# Reading a minibinder interface on a bacterial ATP-binding protein

The target, a bacterial ATP-binding protein or one domain of it: MSDPKAPQAGAVLLKHRFPARAEELRSVREVVRREALGQGCAAQCASDIVLAVDEACQNIIRHAYAGRGDGEIVLEIERAGEELLVSLRDFAPIVDPSRIQPRDLDDVRPGGIGTHLIREVMDGANFAPAPPGGGNLFRMRKRVR

The starting minibinder, 63 residues long: SNIIARYLEYKDRRYERAIREGVPQADVVGFSAEEQEMARALIRAVRDGNIDEAHRILERLQQ

In silico complex, binder last:
Amino acid sequence: MSDPKAPQAGAVLLKHRFPARAEELRSVREVVRREALGQGCAAQCASDIVLAVDEACQNIIRHAYAGRGDGEIVLEIERAGEELLVSLRDFAPIVDPSRIQPRDLDDVRPGGIGTHLIREVMDGANFAPAPPGGGNLFRMRKRVR
Amino acid sequence: SNIIARYLEYKDRRYERAIREGVPQADVVGFSAEEQEMARALIRAVRDGNIDEAHRILERLQQ
């Protein structure tokens, strides 16, 4: 039974930094599942979040770092009211928006990096503005159910 | 039933096998266009409550 008092908005519940390598994905899935369940998610909701994180990590490993295996991923989970906010940051080169062609924007925007599965199971997903220090920031949200 | 959890177990076994065999990182996490289409169909079937279809797709993915 979850605590009727939610954590403070914006509090980081989990911060996990790891190599962008396939070997890390089992432990990432385990940590994410445990956190989602601990926040009151039912099994299906926890599995949805785990799937979304796995897909996002897969995309970062394959596309942002081009399979090199020498980059890092920072995963954060926050609680905001009735939602979990799940963020993935990489440190790959940032796509310069001023150089993006209109057709390229259509190819890259929301579904262009394999986010289709993610959007099917999460309540929202989008790239956020690049944080200071570079890299890409992908944010997802899911109501706790 | 926890069909998405079973799909994740399938992915885990696939990753583990590829890692053991020394497959390059991009290929470990790479899925063919057909596999991606089946995964999308699986998730949609689960979302629509078509559980028999979801199980059928999952079985085909697992071969």

The site is largely helical. The binder's first helix runs past the target's hydrophobic Val50 and Leu51, acidic Asp54, and basic Arg26 and Arg29. Its second helix meets target Ala22, Gln58 and Ile61, while its third faces target Leu117 and Glu120.

All structures and binding effects here come from computational prediction, not from experiment. Each step mutates the best design so far, called the reference, and is judged against it. The starting design is the reference until a variant replaces it.

## The charged face and the second helix

Step 1. Binder Lys11 forms salt bridges with target Asp54 and Glu55 and hydrogen-bonds to Gln58, while binder Asp12 pairs with target Arg26 and Arg29. What happens if we change lysine 11 to glycine and aspartate 12 to isoleucine?

Result: The pair is computed to be strongly unfavorable, and the binder cannot be placed reliably. Lost charge pairing is a likely cause, though glycine may also weaken the helix.

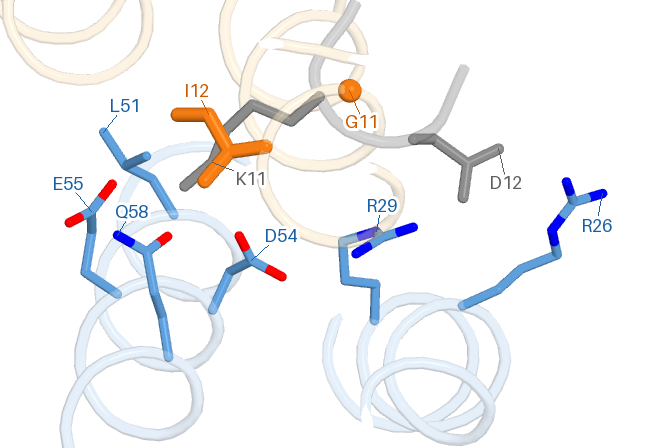
Lysine 11 to glycine and aspartate 12 to isoleucine, overlaid on the reference pose near target Asp54, Arg26 and Arg29, with old side chains gray, new ones orange and target residues blue. These views use one predicted model apiece and draw its polar contacts as dashes; the text follows the consensus of the predictions, so the two can differ.

Step 2. Binder Ala26, in the second helix, only grazes target Arg62 and Gly67. How does alanine 26 to aspartate fare?

Result: It is predicted to destabilize the complex. Asp26 hydrogen-bonds to the backbone of target Gly67, but binder Gln25 loses its bond to target Glu23, and some packing elsewhere goes too. The new bond may not repay those losses.

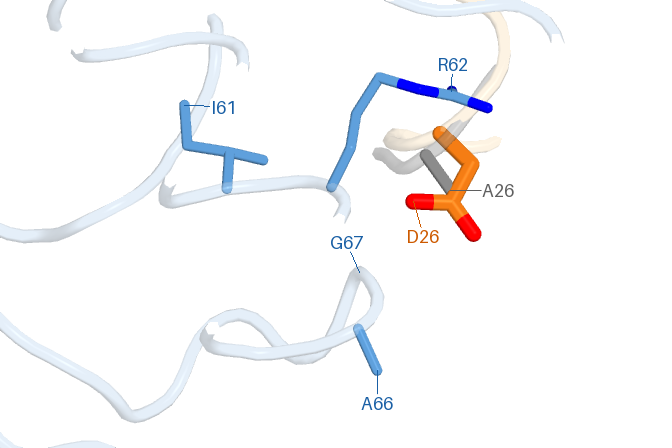
Alanine 26 to aspartate, beside target Arg62 and Gly67.

Step 3. Binder Gln25 rests against target Arg21 and Gly67 and hydrogen-bonds to Glu23 and the backbone of Ala22. What do you expect from glutamine 25 to valine?

Result: The mutation is computed to be unfavorable. Val25 finds no lasting contact, and the binder shifts, taking its Leu8 away from target Val50 and Leu51. Glutamine's polar contacts probably help position the whole binder.

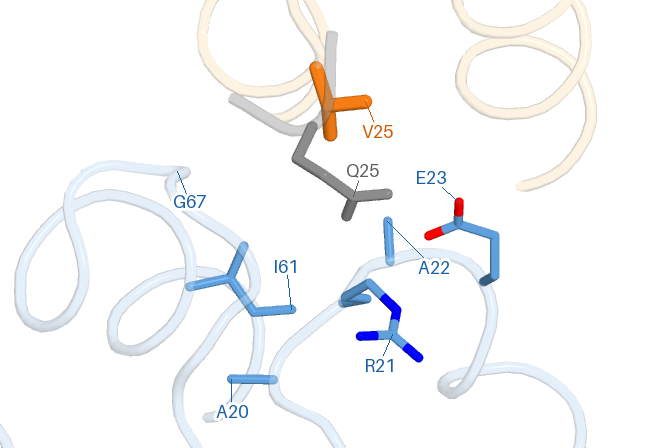
Glutamine 25 to valine, with target Arg21, Ala22 and Glu23.

Step 4. Recall that binder Lys11 pairs with target acids and binder Asp12 with target arginines. What if we mutate lysine 11 to glutamate and aspartate 12 to lysine?

Result: This is predicted to destabilize the complex severely, leaving no trustworthy binding arrangement. Net charge is unchanged, but each side chain would face its own sign, suggesting that charge placement matters here.

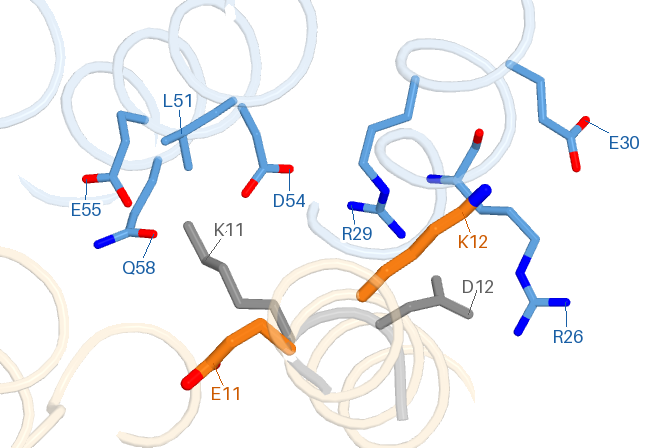
Lysine 11 to glutamate and aspartate 12 to lysine, overlaid on the reference pose near target Arg26, Arg29, Asp54 and Glu55.

Step 5. Return to binder Gln25 and its hydrogen bonds to target Ala22 and Glu23. What does glutamine 25 to aspartate do?

Result: It is computed to be about neutral and is not kept. Asp25 gives up those bonds but forms a salt bridge with target Arg21, plausibly an even trade.

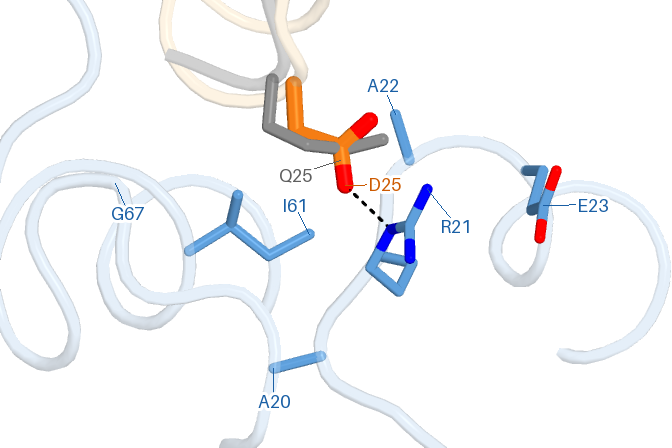
Glutamine 25 to aspartate, near target Arg21, Ala22 and Glu23.

## The third helix and the ends of the site

Step 6. Binder Val29 lies against target Gln58 and Ile61, and binder Ile43 against target Leu51, Leu117 and Glu120. What follows from valine 29 to tryptophan with isoleucine 43 to lysine?

Result: Together they are computed to be highly unfavorable. Trp29 spreads onto target Ala22, Leu25 and Arg62, and Lys43 pairs with target Glu55, but it leaves the target's leucines and the binder moves. Added bulk, lost hydrophobic packing or both could be responsible.

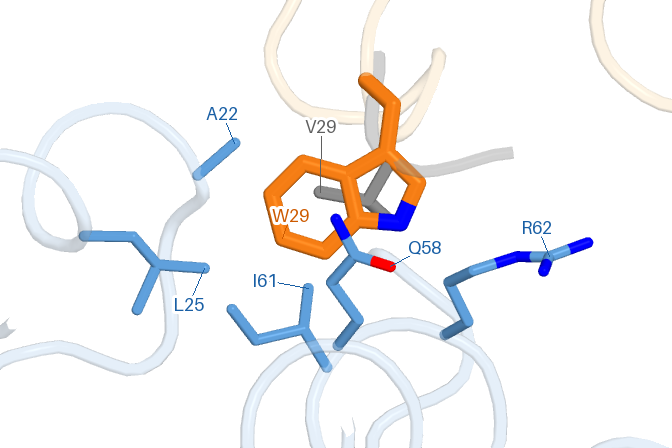
Valine 29 to tryptophan, among target Leu25, Gln58, Ile61 and Arg62.

Step 7. Binder Ala39 scarcely reaches target Leu117, while binder Arg47 engages both the charge and the backbone of target Glu120. How about alanine 39 to isoleucine with arginine 47 to glutamate?

Result: The combination is predicted to destabilize the complex greatly. Ile39 meets target Ile113, but Glu47 puts a negative charge beside target Glu120. Repulsion is the natural suspect, although neither mutation is tested alone.

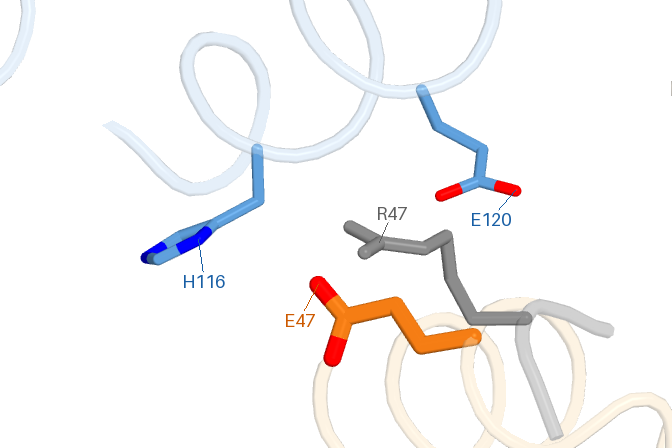
Arginine 47 to glutamate, near target His116 and Glu120, with the reference binder overlaid on the new pose.

Step 8. Binder Ile4 sits on target Ser47 and Leu51, and binder Gln25 bonds to target Ala22 and Glu23. Where do isoleucine 4 to asparagine and glutamine 25 to tryptophan lead?

Result: They are computed to be very unfavorable, and no dependable pose emerges. There are no new contacts to interpret, but the binder may have lost its hold at both ends of the site.

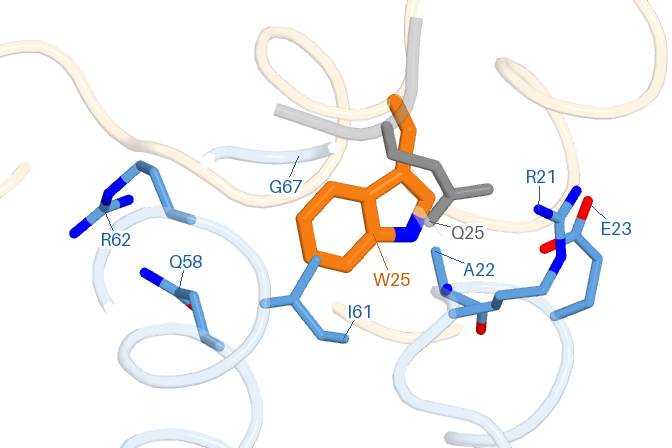
Glutamine 25 to tryptophan, overlaid on the reference pose near target Arg21, Glu23 and Ile61.

Step 9. Take binder Gln25 again, bonded to target Ala22 and Glu23, and binder Arg47, paired with target Glu120. What of glutamine 25 to glutamate with arginine 47 to lysine?

Result: Predicted stability hardly moves, so the reference stays. Glu25 retains the bond to target Ala22, while Lys47 pairs with target Asp48, touches Val121 and approaches the like-charged Lys142. Gains and losses appear to balance.

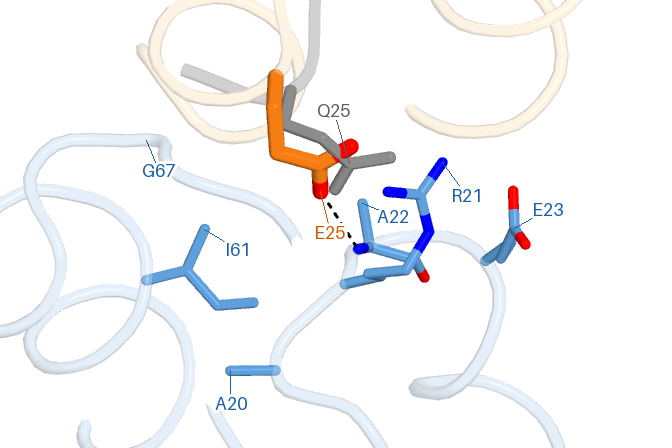
Glutamine 25 to glutamate, with target Arg21, Ala22, Ile61 and Gly67.

## Along the first helix

Step 10. Binder Asp12 both touches target Arg26 and Arg29 and pairs with their charges. What happens with aspartate 12 to tyrosine?

Result: The mutation is computed to be roughly neutral and is not carried forward. Tyr12 still lies against both arginines, so aromatic packing may substitute for the salt bridges. This hints that losing binder Lys11 matters more in steps 1 and 4.

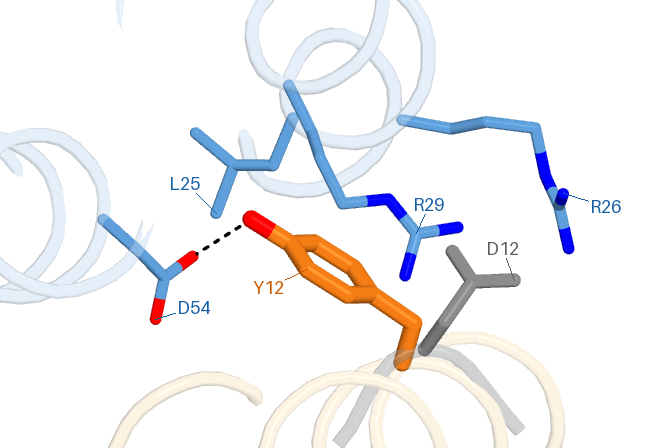
Aspartate 12 to tyrosine, beside target Arg26 and Arg29.

Step 11. Binder Ile4 contacts target Ser47 and Leu51. How does the complex respond to isoleucine 4 to leucine?

Result: The change is computed to be unfavorable. Leu4 merely brushes target Gln44, Ser47 and Asp48 and misses Leu51. Since these side chains are isomers, the difference probably lies in how their branching fits the surface.

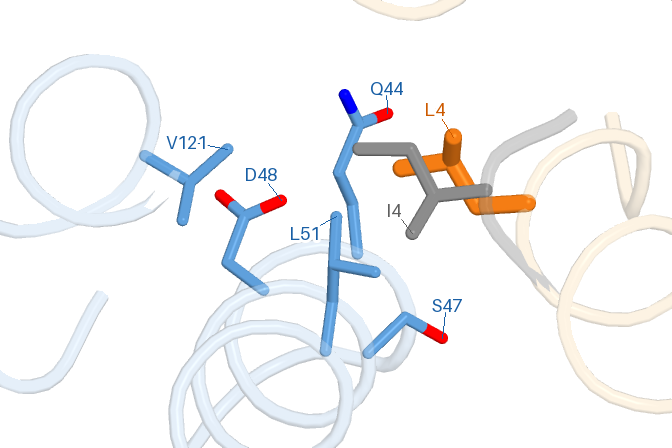
Isoleucine 4 to leucine, with target Gln44, Ser47, Asp48 and Leu51.

Step 12. Binder Ile19 leans on target Ala22 and Glu23, the same residues to which binder Gln25 hydrogen-bonds. What if we combine isoleucine 19 to histidine with glutamine 25 to leucine?

Result: The pair is predicted to destabilize the complex. His19 has no persistent partner, Leu25 touches only target Ile61, and the binder shifts. As in step 3, lost polar contacts may contribute, but so may His19.

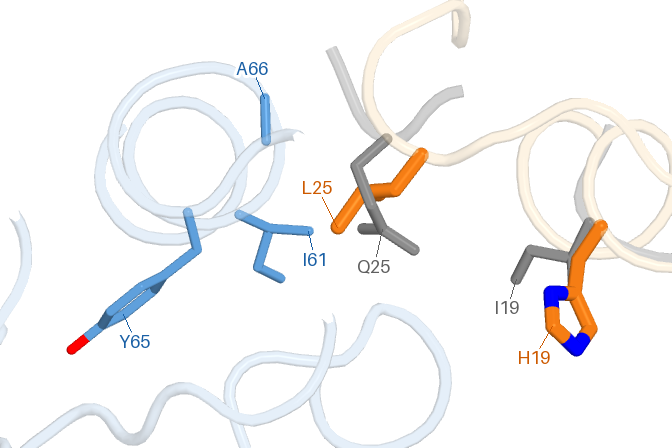
Isoleucine 19 to histidine and glutamine 25 to leucine, with target Ile61, Tyr65 and Ala66 and the reference binder overlaid on the new pose.

Step 13. Binder Tyr7 lies against target Leu51. What is your guess for tyrosine 7 to asparagine?

Result: This single mutation is computed to be strongly unfavorable. Asn7 makes no consistent contact, and binder Ile4 and Leu8 lose their packing against target Ser47 and Val50, respectively. The ring may shield the hydrophobic patch and help seat the helix.

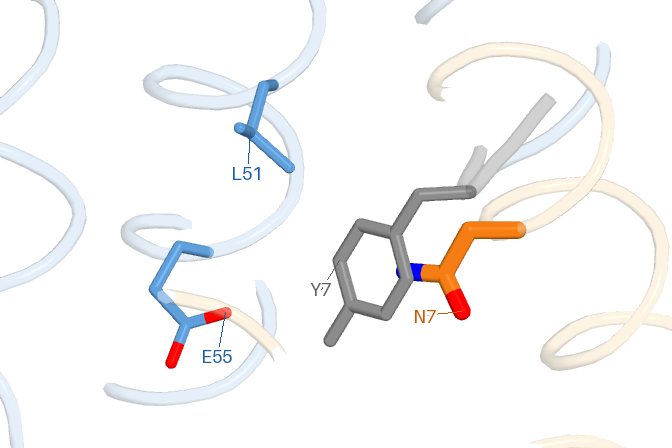
Tyrosine 7 to asparagine, near target Leu51 and Glu55.

Step 14. Binder Lys11 pairs with target Asp54 and Glu55, and binder Asp12 with target Arg26 and Arg29. What comes of lysine 11 to proline with aspartate 12 to asparagine?

Result: A large destabilization is predicted, and the binder's position becomes uncertain. Both charges are gone, and proline, which lacks a backbone amide hydrogen, probably disrupts the helix as well.

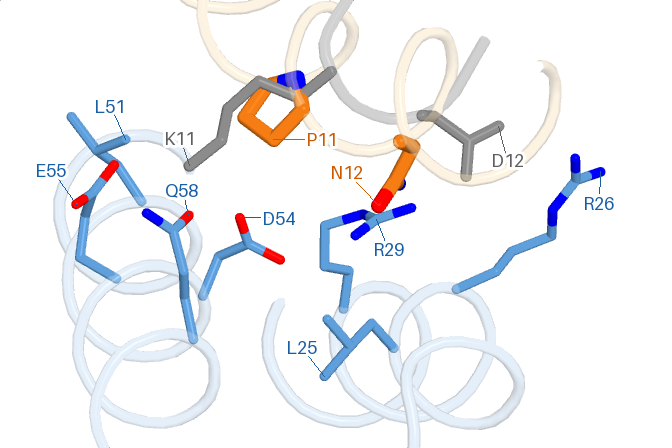
Lysine 11 to proline and aspartate 12 to asparagine, overlaid on the reference pose near target Arg26, Arg29 and Asp54.

Step 15. Binder Ala5 just skims target Ser47, and binder Gly30, in a loop, is in faint contact with target Arg62. What do alanine 5 to glutamate and glycine 30 to serine do?

Result: They are predicted to stabilize the complex, and this variant becomes the reference. Glu5 forms a salt bridge with target Arg33 and a hydrogen bond to Ser47, while binder Ser30 hydrogen-bonds to target Arg62. Both seem to recruit nearby polar partners, and we cannot divide the credit.

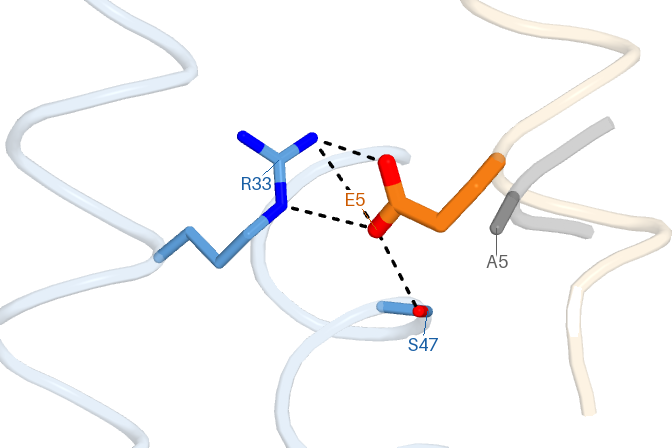
Alanine 5 to glutamate, with target Arg33 and Ser47.

Step 16. In this reference, binder Leu8 nestles among target Arg29, Val50, Leu51 and Asp54. How does leucine 8 to phenylalanine fare?

Result: It is computed to be favorable and joins Glu5 and Ser30 in the reference. Phe8 has the same neighbors, so its larger ring probably fills the space more completely. The binder's second helix also gains packing against target Arg62 and Arg68, although binder Ile4 and Glu5 lose touch with target Ser47.

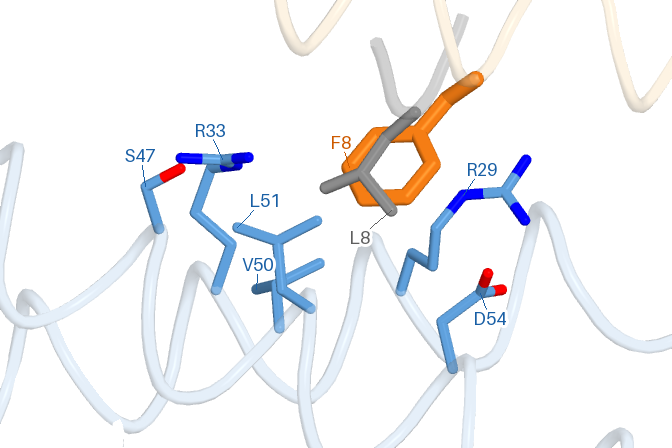
Leucine 8 to phenylalanine, among target Arg29, Val50, Leu51 and Asp54.

## Polar contacts of the third and first helices

Step 17. Binder Gln36 now lies along target Gly111 and Gly112, bonding to the Gly111 backbone. Binder Arg47 pairs with target Asp48, bonds to the Glu120 backbone and touches Val121, close to Lys142. What about glutamine 36 to arginine with arginine 47 to lysine?

Result: The computed effect is about neutral, and neither mutation is kept. Arg36 leaves the target loop, Lys47 keeps the salt bridge, and binder Arg40 loses target Ile113 and Leu117. The contacts do not explain why these losses cost so little.

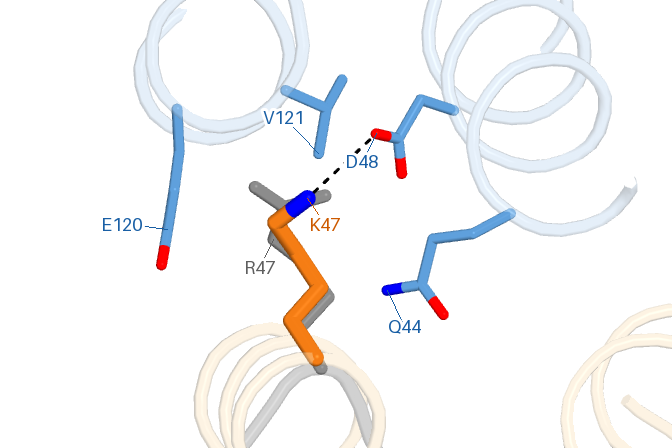
Arginine 47 to lysine, near target Asp48, Glu120 and Val121.

Step 18. Binder Ile4 now touches target Leu51, while binder Lys11 pairs with target Asp54 and bonds to Gln58. What follows from isoleucine 4 to histidine with lysine 11 to arginine?

Result: The pair is computed to be unfavorable. His4 trades target Leu51 for a hydrogen bond to Ser47. Arg11 keeps target Asp54 but loses Gln58 and approaches the positive Arg29, and binder Glu5 parts from target Arg33. Either mutation could account for the cost.

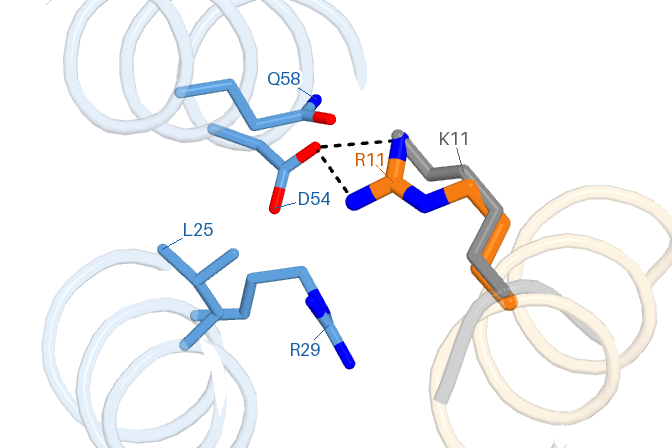
Lysine 11 to arginine, with target Arg29, Asp54 and Gln58.

Step 19. Binder Tyr15 rests on target Ala22 and Leu25 and hydrogen-bonds to Gln58. What does tyrosine 15 to glutamine do?

Result: Predicted stability is essentially unchanged, and the reference stands. Gln15 keeps the hydrogen bond without the ring's packing, and binder Glu5 loses its salt bridge. New hydrogen bonds from binder Ser30 and Phe31 to target Arg62 and Gly111, respectively, may compensate.

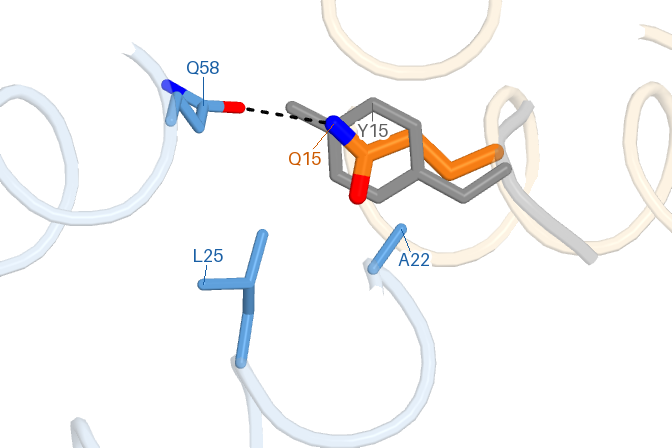
Tyrosine 15 to glutamine, beside target Ala22, Leu25 and Gln58.

## The whole interface

The best design is the reference from step 16: SNIIERYFEYKDRRYERAIREGVPQADVVSFSAEEQEMARALIRAVRDGNIDEAHRILERLQQ

It carries alanine 5 to glutamate, leucine 8 to phenylalanine and glycine 30 to serine. It is computed to be far more favorable than the start, and its interface is modelled with confidence.

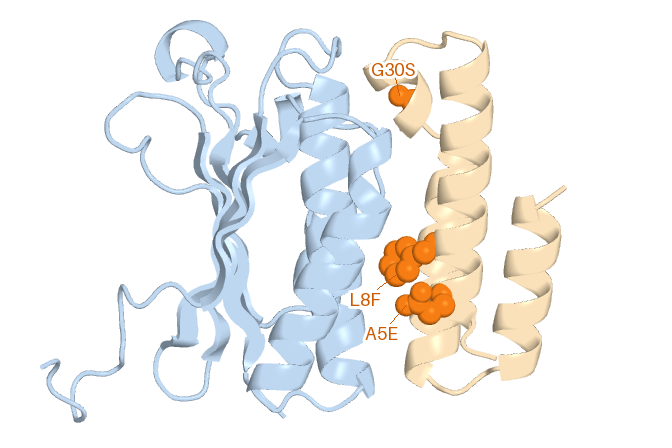
The final complex, with the target pale blue, the binder pale orange and the side chains that differ from the start as orange spheres.

So what does this target want? The predictions favor hydrophobic cover around target Val50 and Leu51, with phenylalanine at binder position 8 and isoleucine at 4, each preferred to leucine. Binder Tyr7 is worth retaining, given step 13, although it has no steady target contact in the final model.

Around that patch, they favor complementary charges: binder Lys11 facing target Asp54, and arginine or lysine at binder position 47 near target Asp48 and Glu120. The evidence for both comes from paired mutations. Binder Glu5 and Ser30 are favored together, though only Glu5 keeps a clear partner, target Arg33, in the final model. Binder position 25 suits glutamine or an acid, while position 12 accepts aspartate or tyrosine, and 15 tyrosine or glutamine.

The predictions disfavor hydrophobic residues at binder position 25, aspartate at 26, and tryptophan at 29 combined with lysine at 43. They also go against variants that put glycine or proline at 11, or reverse the charge at 11 or 47.